Designing a minibinder against UPF0200 protein HWN65_05935

The target is UPF0200 protein HWN65_05935, from a Candidatus Helarchaeota archaeon.

Target sequence: MDNLKKIQKTGIGVVGLPGSGKSIVSEVAKELGIPTIVMGDVIRQTCIDRGLEINSENVGTVMVKIREEEGMNIVAKRTLPKLSEIEKSVVIIDGLRSFEEVELFRKHLNKFFIVAIHASPRTRYARIRKRSRFDDSKNLKVIQERDFREINAGIAKIIALADVMFVNEGRINPLKRRISKILRLIKENKWR

Starting binder sequence: MSEDEEDIELDELEPSALKRFRKQLEKLEKSAKNKKMSKSEIAKEFNNISAKVARLYLKKKKR

Folding the sequences together gives this model.
Amino acid sequence: MDNLKKIQKTGIGVVGLPGSGKSIVSEVAKELGIPTIVMGDVIRQTCIDRGLEINSENVGTVMVKIREEEGMNIVAKRTLPKLSEIEKSVVIIDGLRSFEEVELFRKHLNKFFIVAIHASPRTRYARIRKRSRFDDSKNLKVIQERDFREINAGIAKIIALADVMFVNEGRINPLKRRISKILRLIKENKWR
Amino acid sequence: MSEDEEDIELDELEPSALKRFRKQLEKLEKSAKNKKMSKSEIAKEFNNISAKVARLYLKKKKR
Repeated sequence: MDNLKKIQKTGIGVVGLPGSGKSIVSEVAKELGIPTIVMGDVIRQTCIDRGLEINSENVGTVMVKIREEEGMNIVAKRTLPKLSEIEKSVVIIDGLRSFEEVELFRKHLNKFFIVAIHASPRTRYARIRKRSRFDDSKNLKVIQERDFREINAGIAKIIALADVMFVNEGRINPLKRRISKILRLIKENKWR
Repeated sequence: MSEDEEDIELDELEPSALKRFRKQLEKLEKSAKNKKMSKSEIAKEFNNISAKVARLYLKKKKR
């Protein structure tokens, strides 16, 4: 029954396009003792269950297949029980890829916040190139094609509905302090 | 005068920036349907909006 009882936990979904710097939120969360559930672990476990090697091709294929077979929220559905294995009441949920997953968490959790990390495409592409050894012209097309695919797949809608957005264009320490303030308030059940 | 006081920014990402971003994305969604925009055109416009939001945010942090 959809309205019987919500899980008495607060979930913090973290979203951002490639190169936005989502890892900063995970780093601050770790410092605050806020555990993280990685939704991709559900997909990796499905690979193991099917006797497949864990690699990017198999993970991607399984992700597409189970979503086609069981719906766009299947990874979130399988993540919900894992929340009961965590003793902490506030949890980062990493790996949101569809709005249907957001809807499921909001339906079943006592509280669910979406935290977006935002940066301009220019900044994001520069960061991606710096981490990879690519020539400029070839890497830019590949980076843009991946970015356009992510924008159209569902992350853009999640970003648009974020409860808070952190702009990662400036210095790292002020950004970390702003993130820490919000995560601490959420942990203490004092934000919104 | 202390330079540390000028660097302190304690706000979360501004709610007004999120509202602006959301409104512009809603407008893009309607425009994409009316003009039958390609996925490439939609993604380019999303990124244009993203750049504008980032620039406005950075301007608000200046004096």

Every structure and binding outcome here is a computational prediction, and none has been measured.

What happens when the binder's first helix takes the replacements D7A and E9K? The design scores far below the parent sequence, here the starting binder, and cannot be placed on the target with confidence. Binder D7 had no steady contact and E9 only grazed target P174, so lost contacts explain little. Both replacements make the helix less negative near basic target residues, which may be the cost.

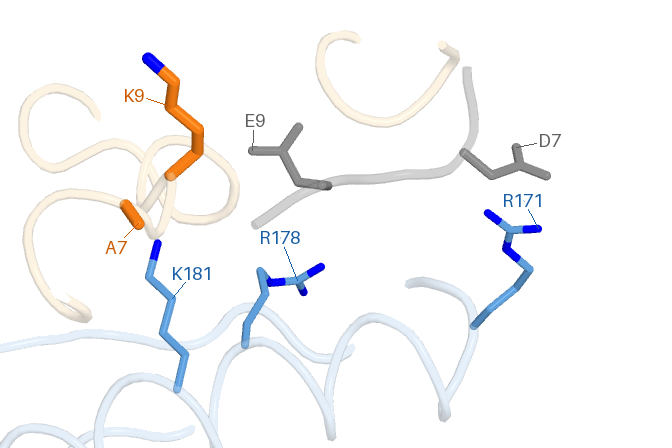
D7A and E9K laid onto the earlier pose near target R171, R178 and K181, with old side chains gray, new ones orange and target residues blue. Throughout, dashed lines are the polar contacts of just the one model drawn; the discussion ignores those that don't recur across predictions.

How does the binder fare with L18H and F21L, further along that helix? It scores far above the parent sequence, and both replacements carry forward. Binder L18 simply rested on target M165. Histidine keeps that contact, adds target A160 and A162, and hydrogen bonds to the backbone of I159 and A160, which leucine's side chain cannot do. Binder F21 lay against target H118, I159 and M165, whereas the smaller leucine rests on A160. The new hydrogen bonding is a plausible source of the gain, though the replacements share the credit.

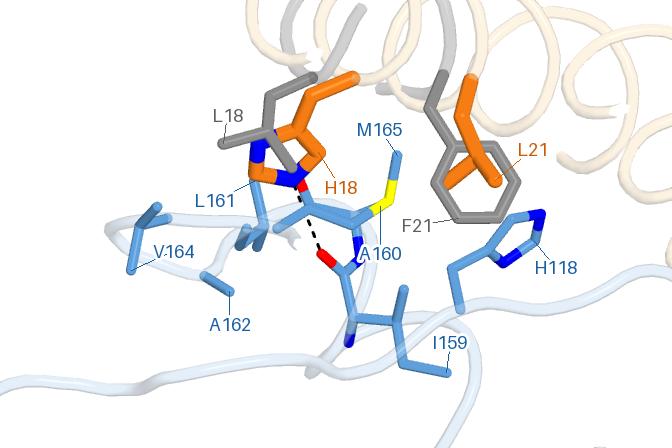
L18H and F21L beside target H118, I159, A160, A162 and M165.

Suppose H18L is paired with K39P, in the binder's second helix? This design falls far below the parent sequence, with no reliable pose. Leucine cannot supply the hydrogen bonds of binder H18. Binder K39 used its backbone to bond with target N152, and proline, which is rigid and lacks an amide hydrogen, could disturb that. The starting binder did dock with leucine at 18, so that replacement need not be the whole cause.

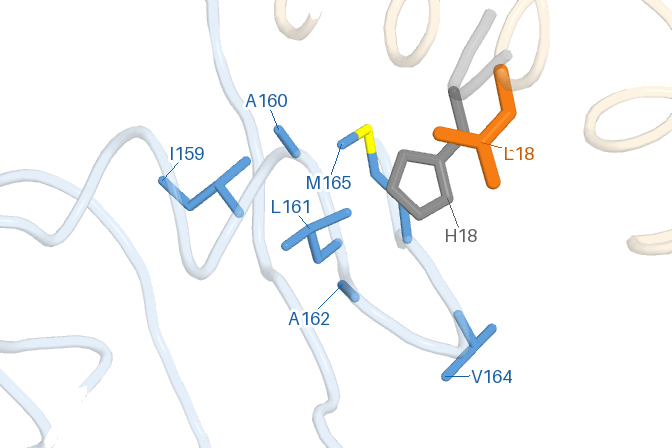
H18L near target I159, A160, A162 and M165.

What about K39G with A54S, both in the second helix? The pair scores above the parent sequence and is kept. Glycine gives up lysine's packing on target N152 but retains the backbone hydrogen bond, suggesting that the side chain is dispensable. Binder A54 sat against target S120 and E169. Serine still does, and its hydroxyl adds hydrogen bonds to target H118, E169 and the backbone of S120. A small polar group seems to suit this polar niche, although its effect is not separated from glycine's.

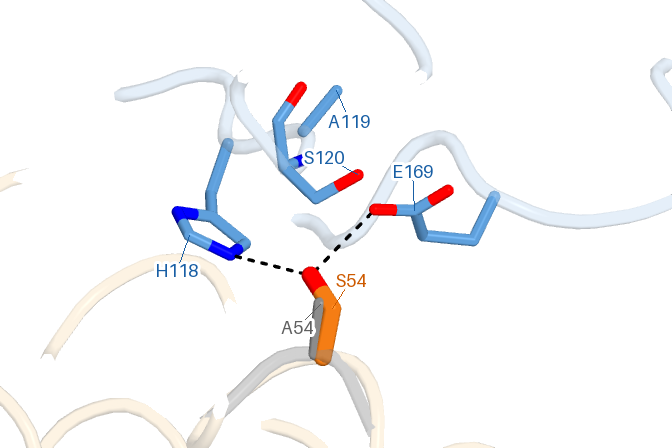
A54S among target H118, S120 and E169.

Where do L25I and S54N leave the binder? They leave it far below the parent sequence, without a trustworthy pose. Asparagine can hydrogen bond, but may be too large for the space by target H118, S120 and E169 that accepts alanine and serine. Binder L25 rested on target A160, and isoleucine, branching closer to the backbone, might fit there less well. Either could be responsible.

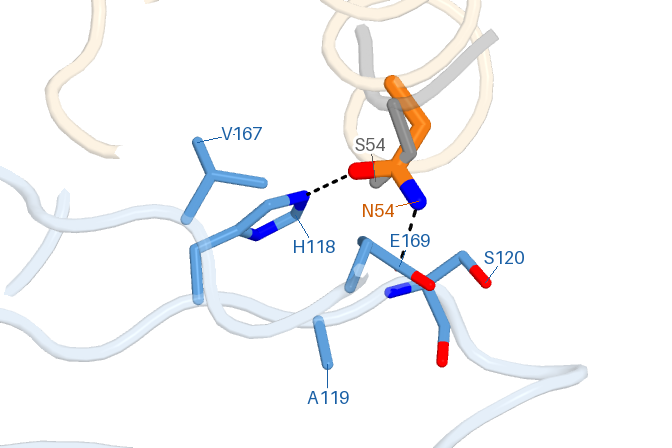
S54N near target H118, S120 and E169.

What comes of combining E3Y, E14I, K44W and F46Y? The result scores below the parent sequence. Binder E3 had a salt bridge to target R177, while tyrosine finds no steady partner. Binder E14 had a salt bridge to target R178 and a hydrogen bond to the backbone of V167, while isoleucine merely lies against M165 and V167. In the second helix, tryptophan rests on target F148, which lysine only brushed, and tyrosine keeps phenylalanine's contacts with target L17, I151 and A156. The lost polar bonds probably outweigh the added packing.

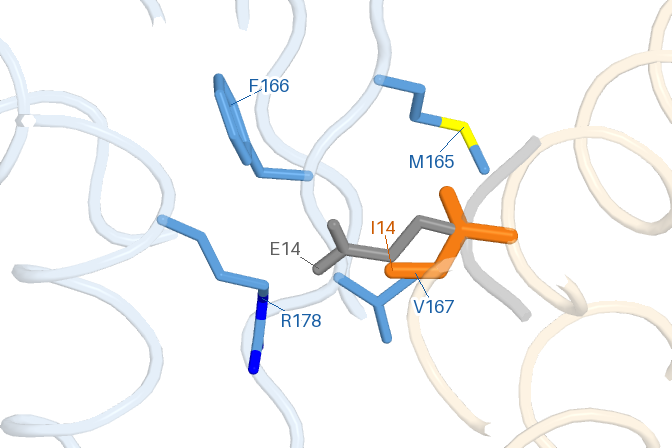
E14I beside target M165, F166, V167 and R178.

How do E14D and F46Q compare? The design scores about level with the parent sequence, which stays in place. Aspartate is shorter than glutamate and packs less widely, yet it preserves the salt bridge to target R178 and the bond to the V167 backbone. Glutamine at binder position 46 touches target I151 but loses the ring's contacts with L17 and A156. Either both replacements matter little, or their effects cancel.

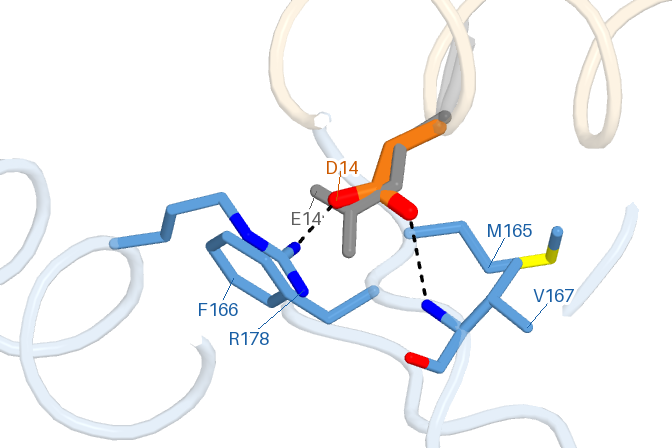
E14D next to target F166, V167 and R178.

What if neighboring positions in the first helix take L10Y and D11L? The design lands far below the parent sequence, and its placement becomes uncertain. Binder L10 lay against target R178, and D11 formed a salt bridge with target K181. Leucine cannot make that bridge, and tyrosine may crowd the surface near R178. Removing an acid from this basic region is a reasonable suspect, but the added bulk cannot be excluded.

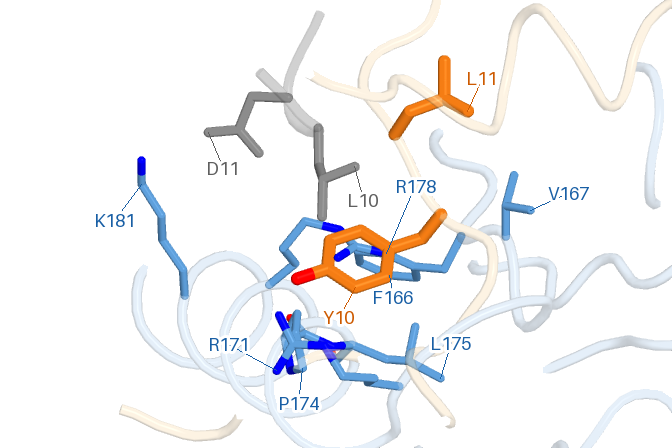
L10Y and D11L laid onto the earlier pose near target F166, P174, R178 and K181.

And E6K together with L58F? These score below the parent sequence. Binder E6 formed salt bridges with target R171 and R177 and touched P174, whereas lysine holds no steady contact. Nearby, binder E3 trades target R177 for R171. In the second helix, phenylalanine rests on target E169 just as leucine did. The charge reversal is the likelier cause, since it puts a positive side chain where arginines had a negative partner.

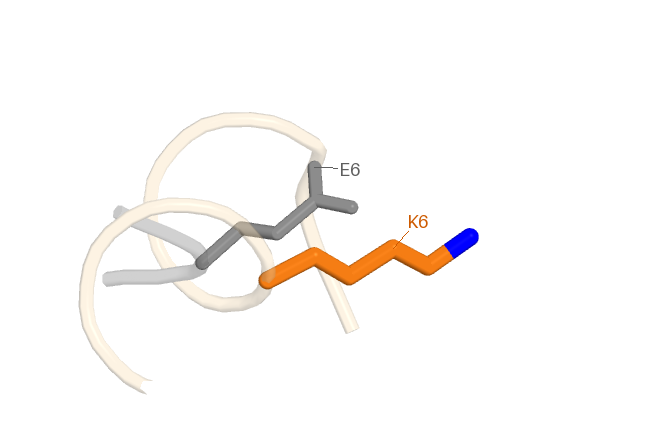
E6K with the old binder laid onto the new pose, and no target residue close enough to be drawn.

What is the effect of L10E and L21E? The design scores far below the parent sequence, and the binder shifts on the target. Binder L10 packed against target R178, and L21 against target I159 and A160, but neither glutamate finds a steady partner. Binder E3 and E6 also lose contacts. A charge is probably unwelcome beside the nonpolar I159 and A160, and an extra acid near R178 evidently does not guarantee a salt bridge.

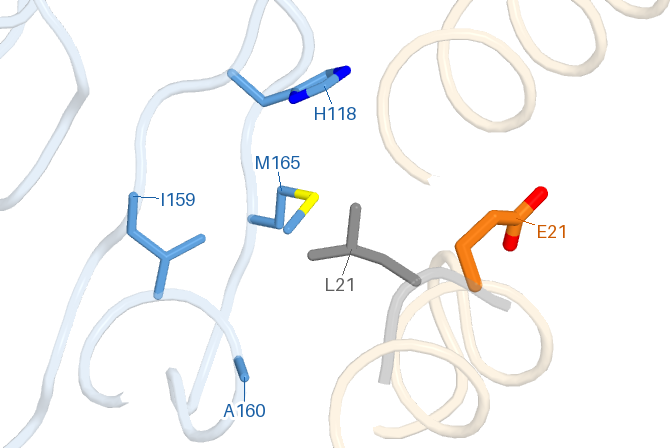
L21E near target H118, I159, A160 and M165.

How about L10F with K44A? The score barely moves, so the parent sequence is retained. Phenylalanine keeps leucine's contact with target R178 and reaches I182, while alanine settles against target F148, which lysine scarcely touched. Elsewhere, binder D7 loses a salt bridge to target R177. Position 10 can apparently hold a ring, which suggests that size alone does not explain the result with L10Y and D11L.

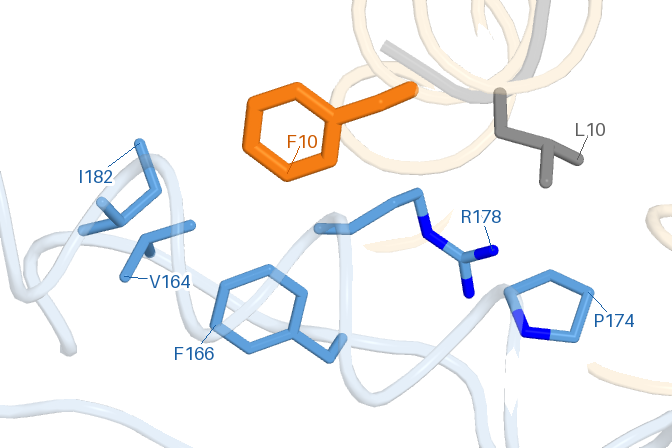
L10F beside target F166, R178 and I182.

What follows from E14N and R22K? This design scores far below the parent sequence. Asparagine loses the hold that binder E14 had on target F166, V167 and R178. Binder R22 hydrogen bonded to the backbone of target A160 and touched L161, whereas lysine only leans on A160. Binder E6 and L10 lose contacts too. Aspartate, of similar size to asparagine, kept the polar bonds at 14, so charge seems important there, though R22K may add to the loss.

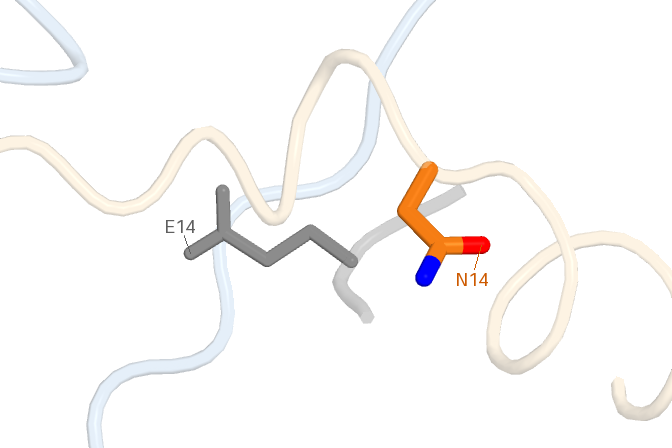
E14N with the old binder laid onto the new pose, and no target residue near enough to be drawn.

What does E14D do alongside F46Y? The design scores above the parent sequence and takes its place. Aspartate again keeps the bonds to target R178 and the V167 backbone, and tyrosine retains phenylalanine's packing on target L17, I151 and A156. Binder V53 also comes to rest on target H118. This design differs from the one with E14D and F46Q only at 46, so tyrosine is favored over glutamine, probably because its ring covers the nonpolar patch. Whether tyrosine itself improves on phenylalanine remains open.

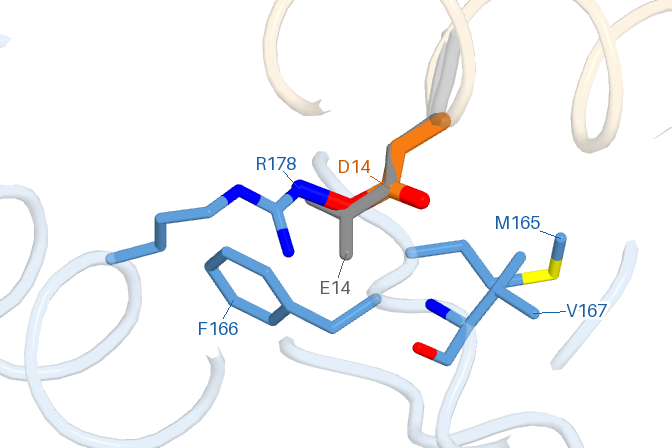
E14D against target F166, V167 and R178.

What happens with P15I, A43G, R55E and R63Q together? They score above the parent sequence, and all are carried forward. Binder positions 15, 55 and 63 have no steady target contact before or after, and glycine only skims target F148, I151 and N152, where alanine packed on F148 and I151. Binder D7 gains contact with target R178, but the contacts do not really explain the improvement. Removing proline may steady the first helix, and shedding positive charge may suit the basic target surface.

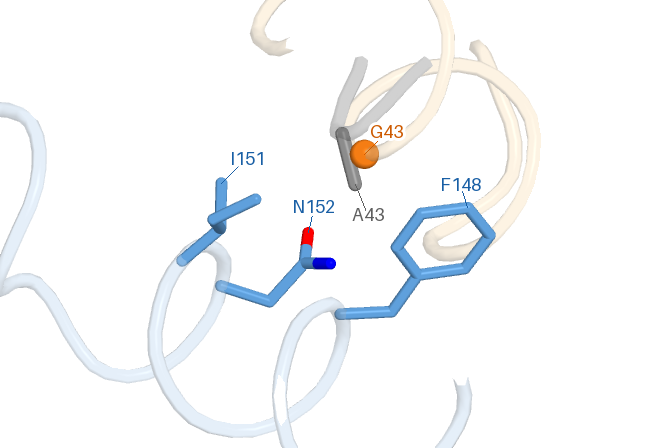
A43G near target F148, I151 and N152.

How does the binder respond to E3D and N47L? It scores about the same as the parent sequence, and neither replacement is kept. Aspartate maintains glutamate's salt bridge to target R177. Binder N47 touched target P121 and hydrogen bonded to R124 and D147. Leucine gives up those bonds and spreads over target P121, Q144, D147, F148 and I151. Broader packing may make up for the polar bonds, without any net gain.

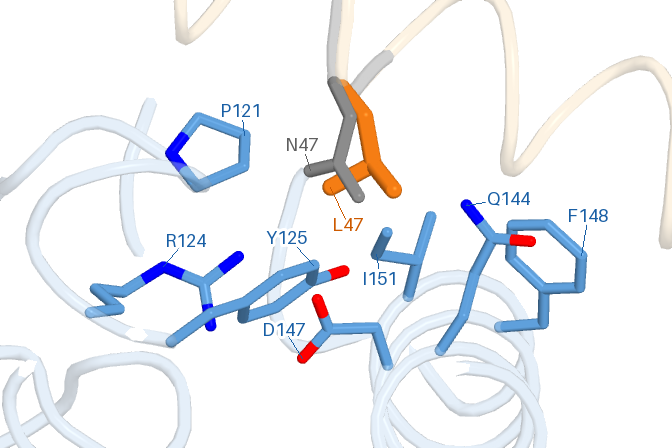
N47L among target P121, R124, D147, F148 and I151.

Where does a design with D7L, A17S, R22E and A51M stand? It scores below the parent sequence. Leucine still lies against target R177 and R178 but loses the salt bridges of binder D7 to R177 and K181. Glutamate at 22 touches target A160 and L161 without arginine's hydrogen bond to the A160 backbone. Serine, like alanine, hardly reaches target M165 and V167, and methionine adds target R122 to alanine's contact with P121. Binder E6 also lets go of target R177, so lost polar bonds are the likeliest explanation.

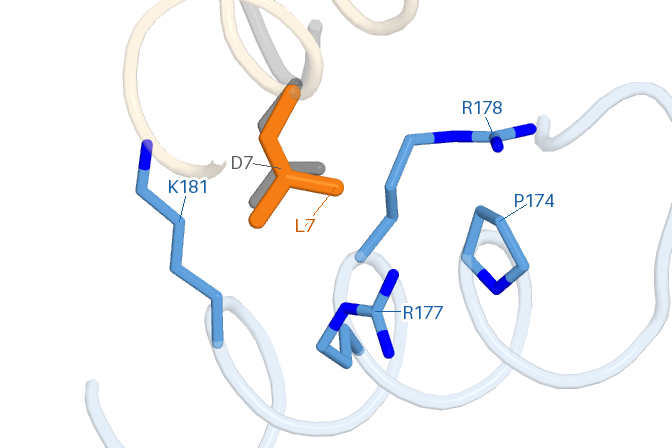
D7L beside target R177, R178 and K181.

What do E29Y and N47V bring? The design scores on a par with the parent sequence, which stands. Binder E29 only grazed target K157, and tyrosine does little more, brushing A156 and K157. Valine keeps the contact with target P121 but drops asparagine's hydrogen bonds to R124 and D147. Since it lacks leucine's broad packing and still ties, those bonds may simply contribute little.

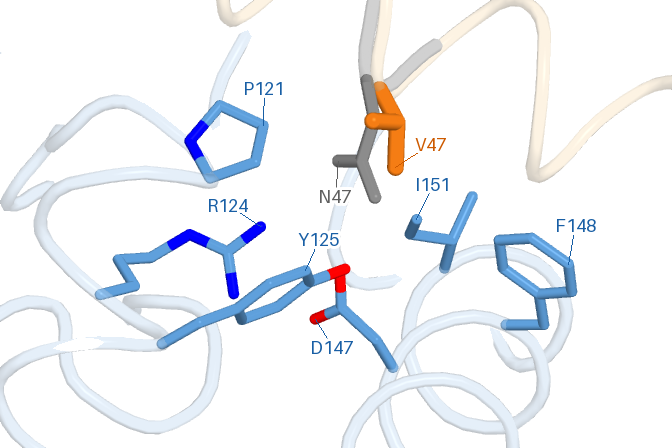
N47V near target P121, R124 and D147.

The best design overall carries E14D, P15I, L18H, F21L, K39G, A43G, F46Y, A54S, R55E and R63Q. It scores far above the starting binder and has a confidently predicted interface.

Final binder sequence: MSEDEEDIELDELDISAHKRLRKQLEKLEKSAKNKKMSGSEIGKEYNNISAKVSELYLKKKKQ

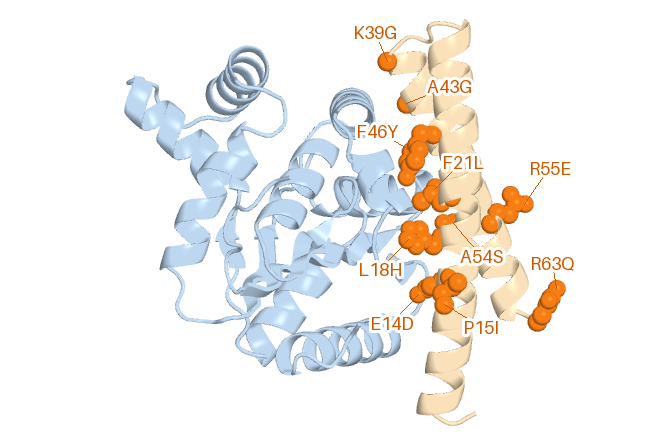
The whole final complex, with the target pale blue, the binder pale orange and the side chains that differ from the start as orange spheres.

What, then, does this target want from a binder? In the first helix, the predictions favor acids at binder positions 3, 6, 7, 11 and 14, facing target R171, R177, R178 and K181, with leucine or phenylalanine at 10. They favor histidine at 18 and arginine at 22 to hydrogen bond with the target backbone around I159 and A160, flanked by leucines at 21 and 25. In the second helix, they favor an aromatic ring at 46 against target L17, I151 and A156, and a small serine at 54 among H118, S120 and E169. Glycine is enough at 39 for the backbone bond to target N152, while 44 and 47 appear tolerant.

The predictions argue against neutralizing or reversing the acids that face the basic patch, and against glutamate at 10 and 21, proline at 39 or a larger side chain at 54. Each of these was tried alongside other replacements, so the recurring patterns deserve more trust than any single assignment of cause.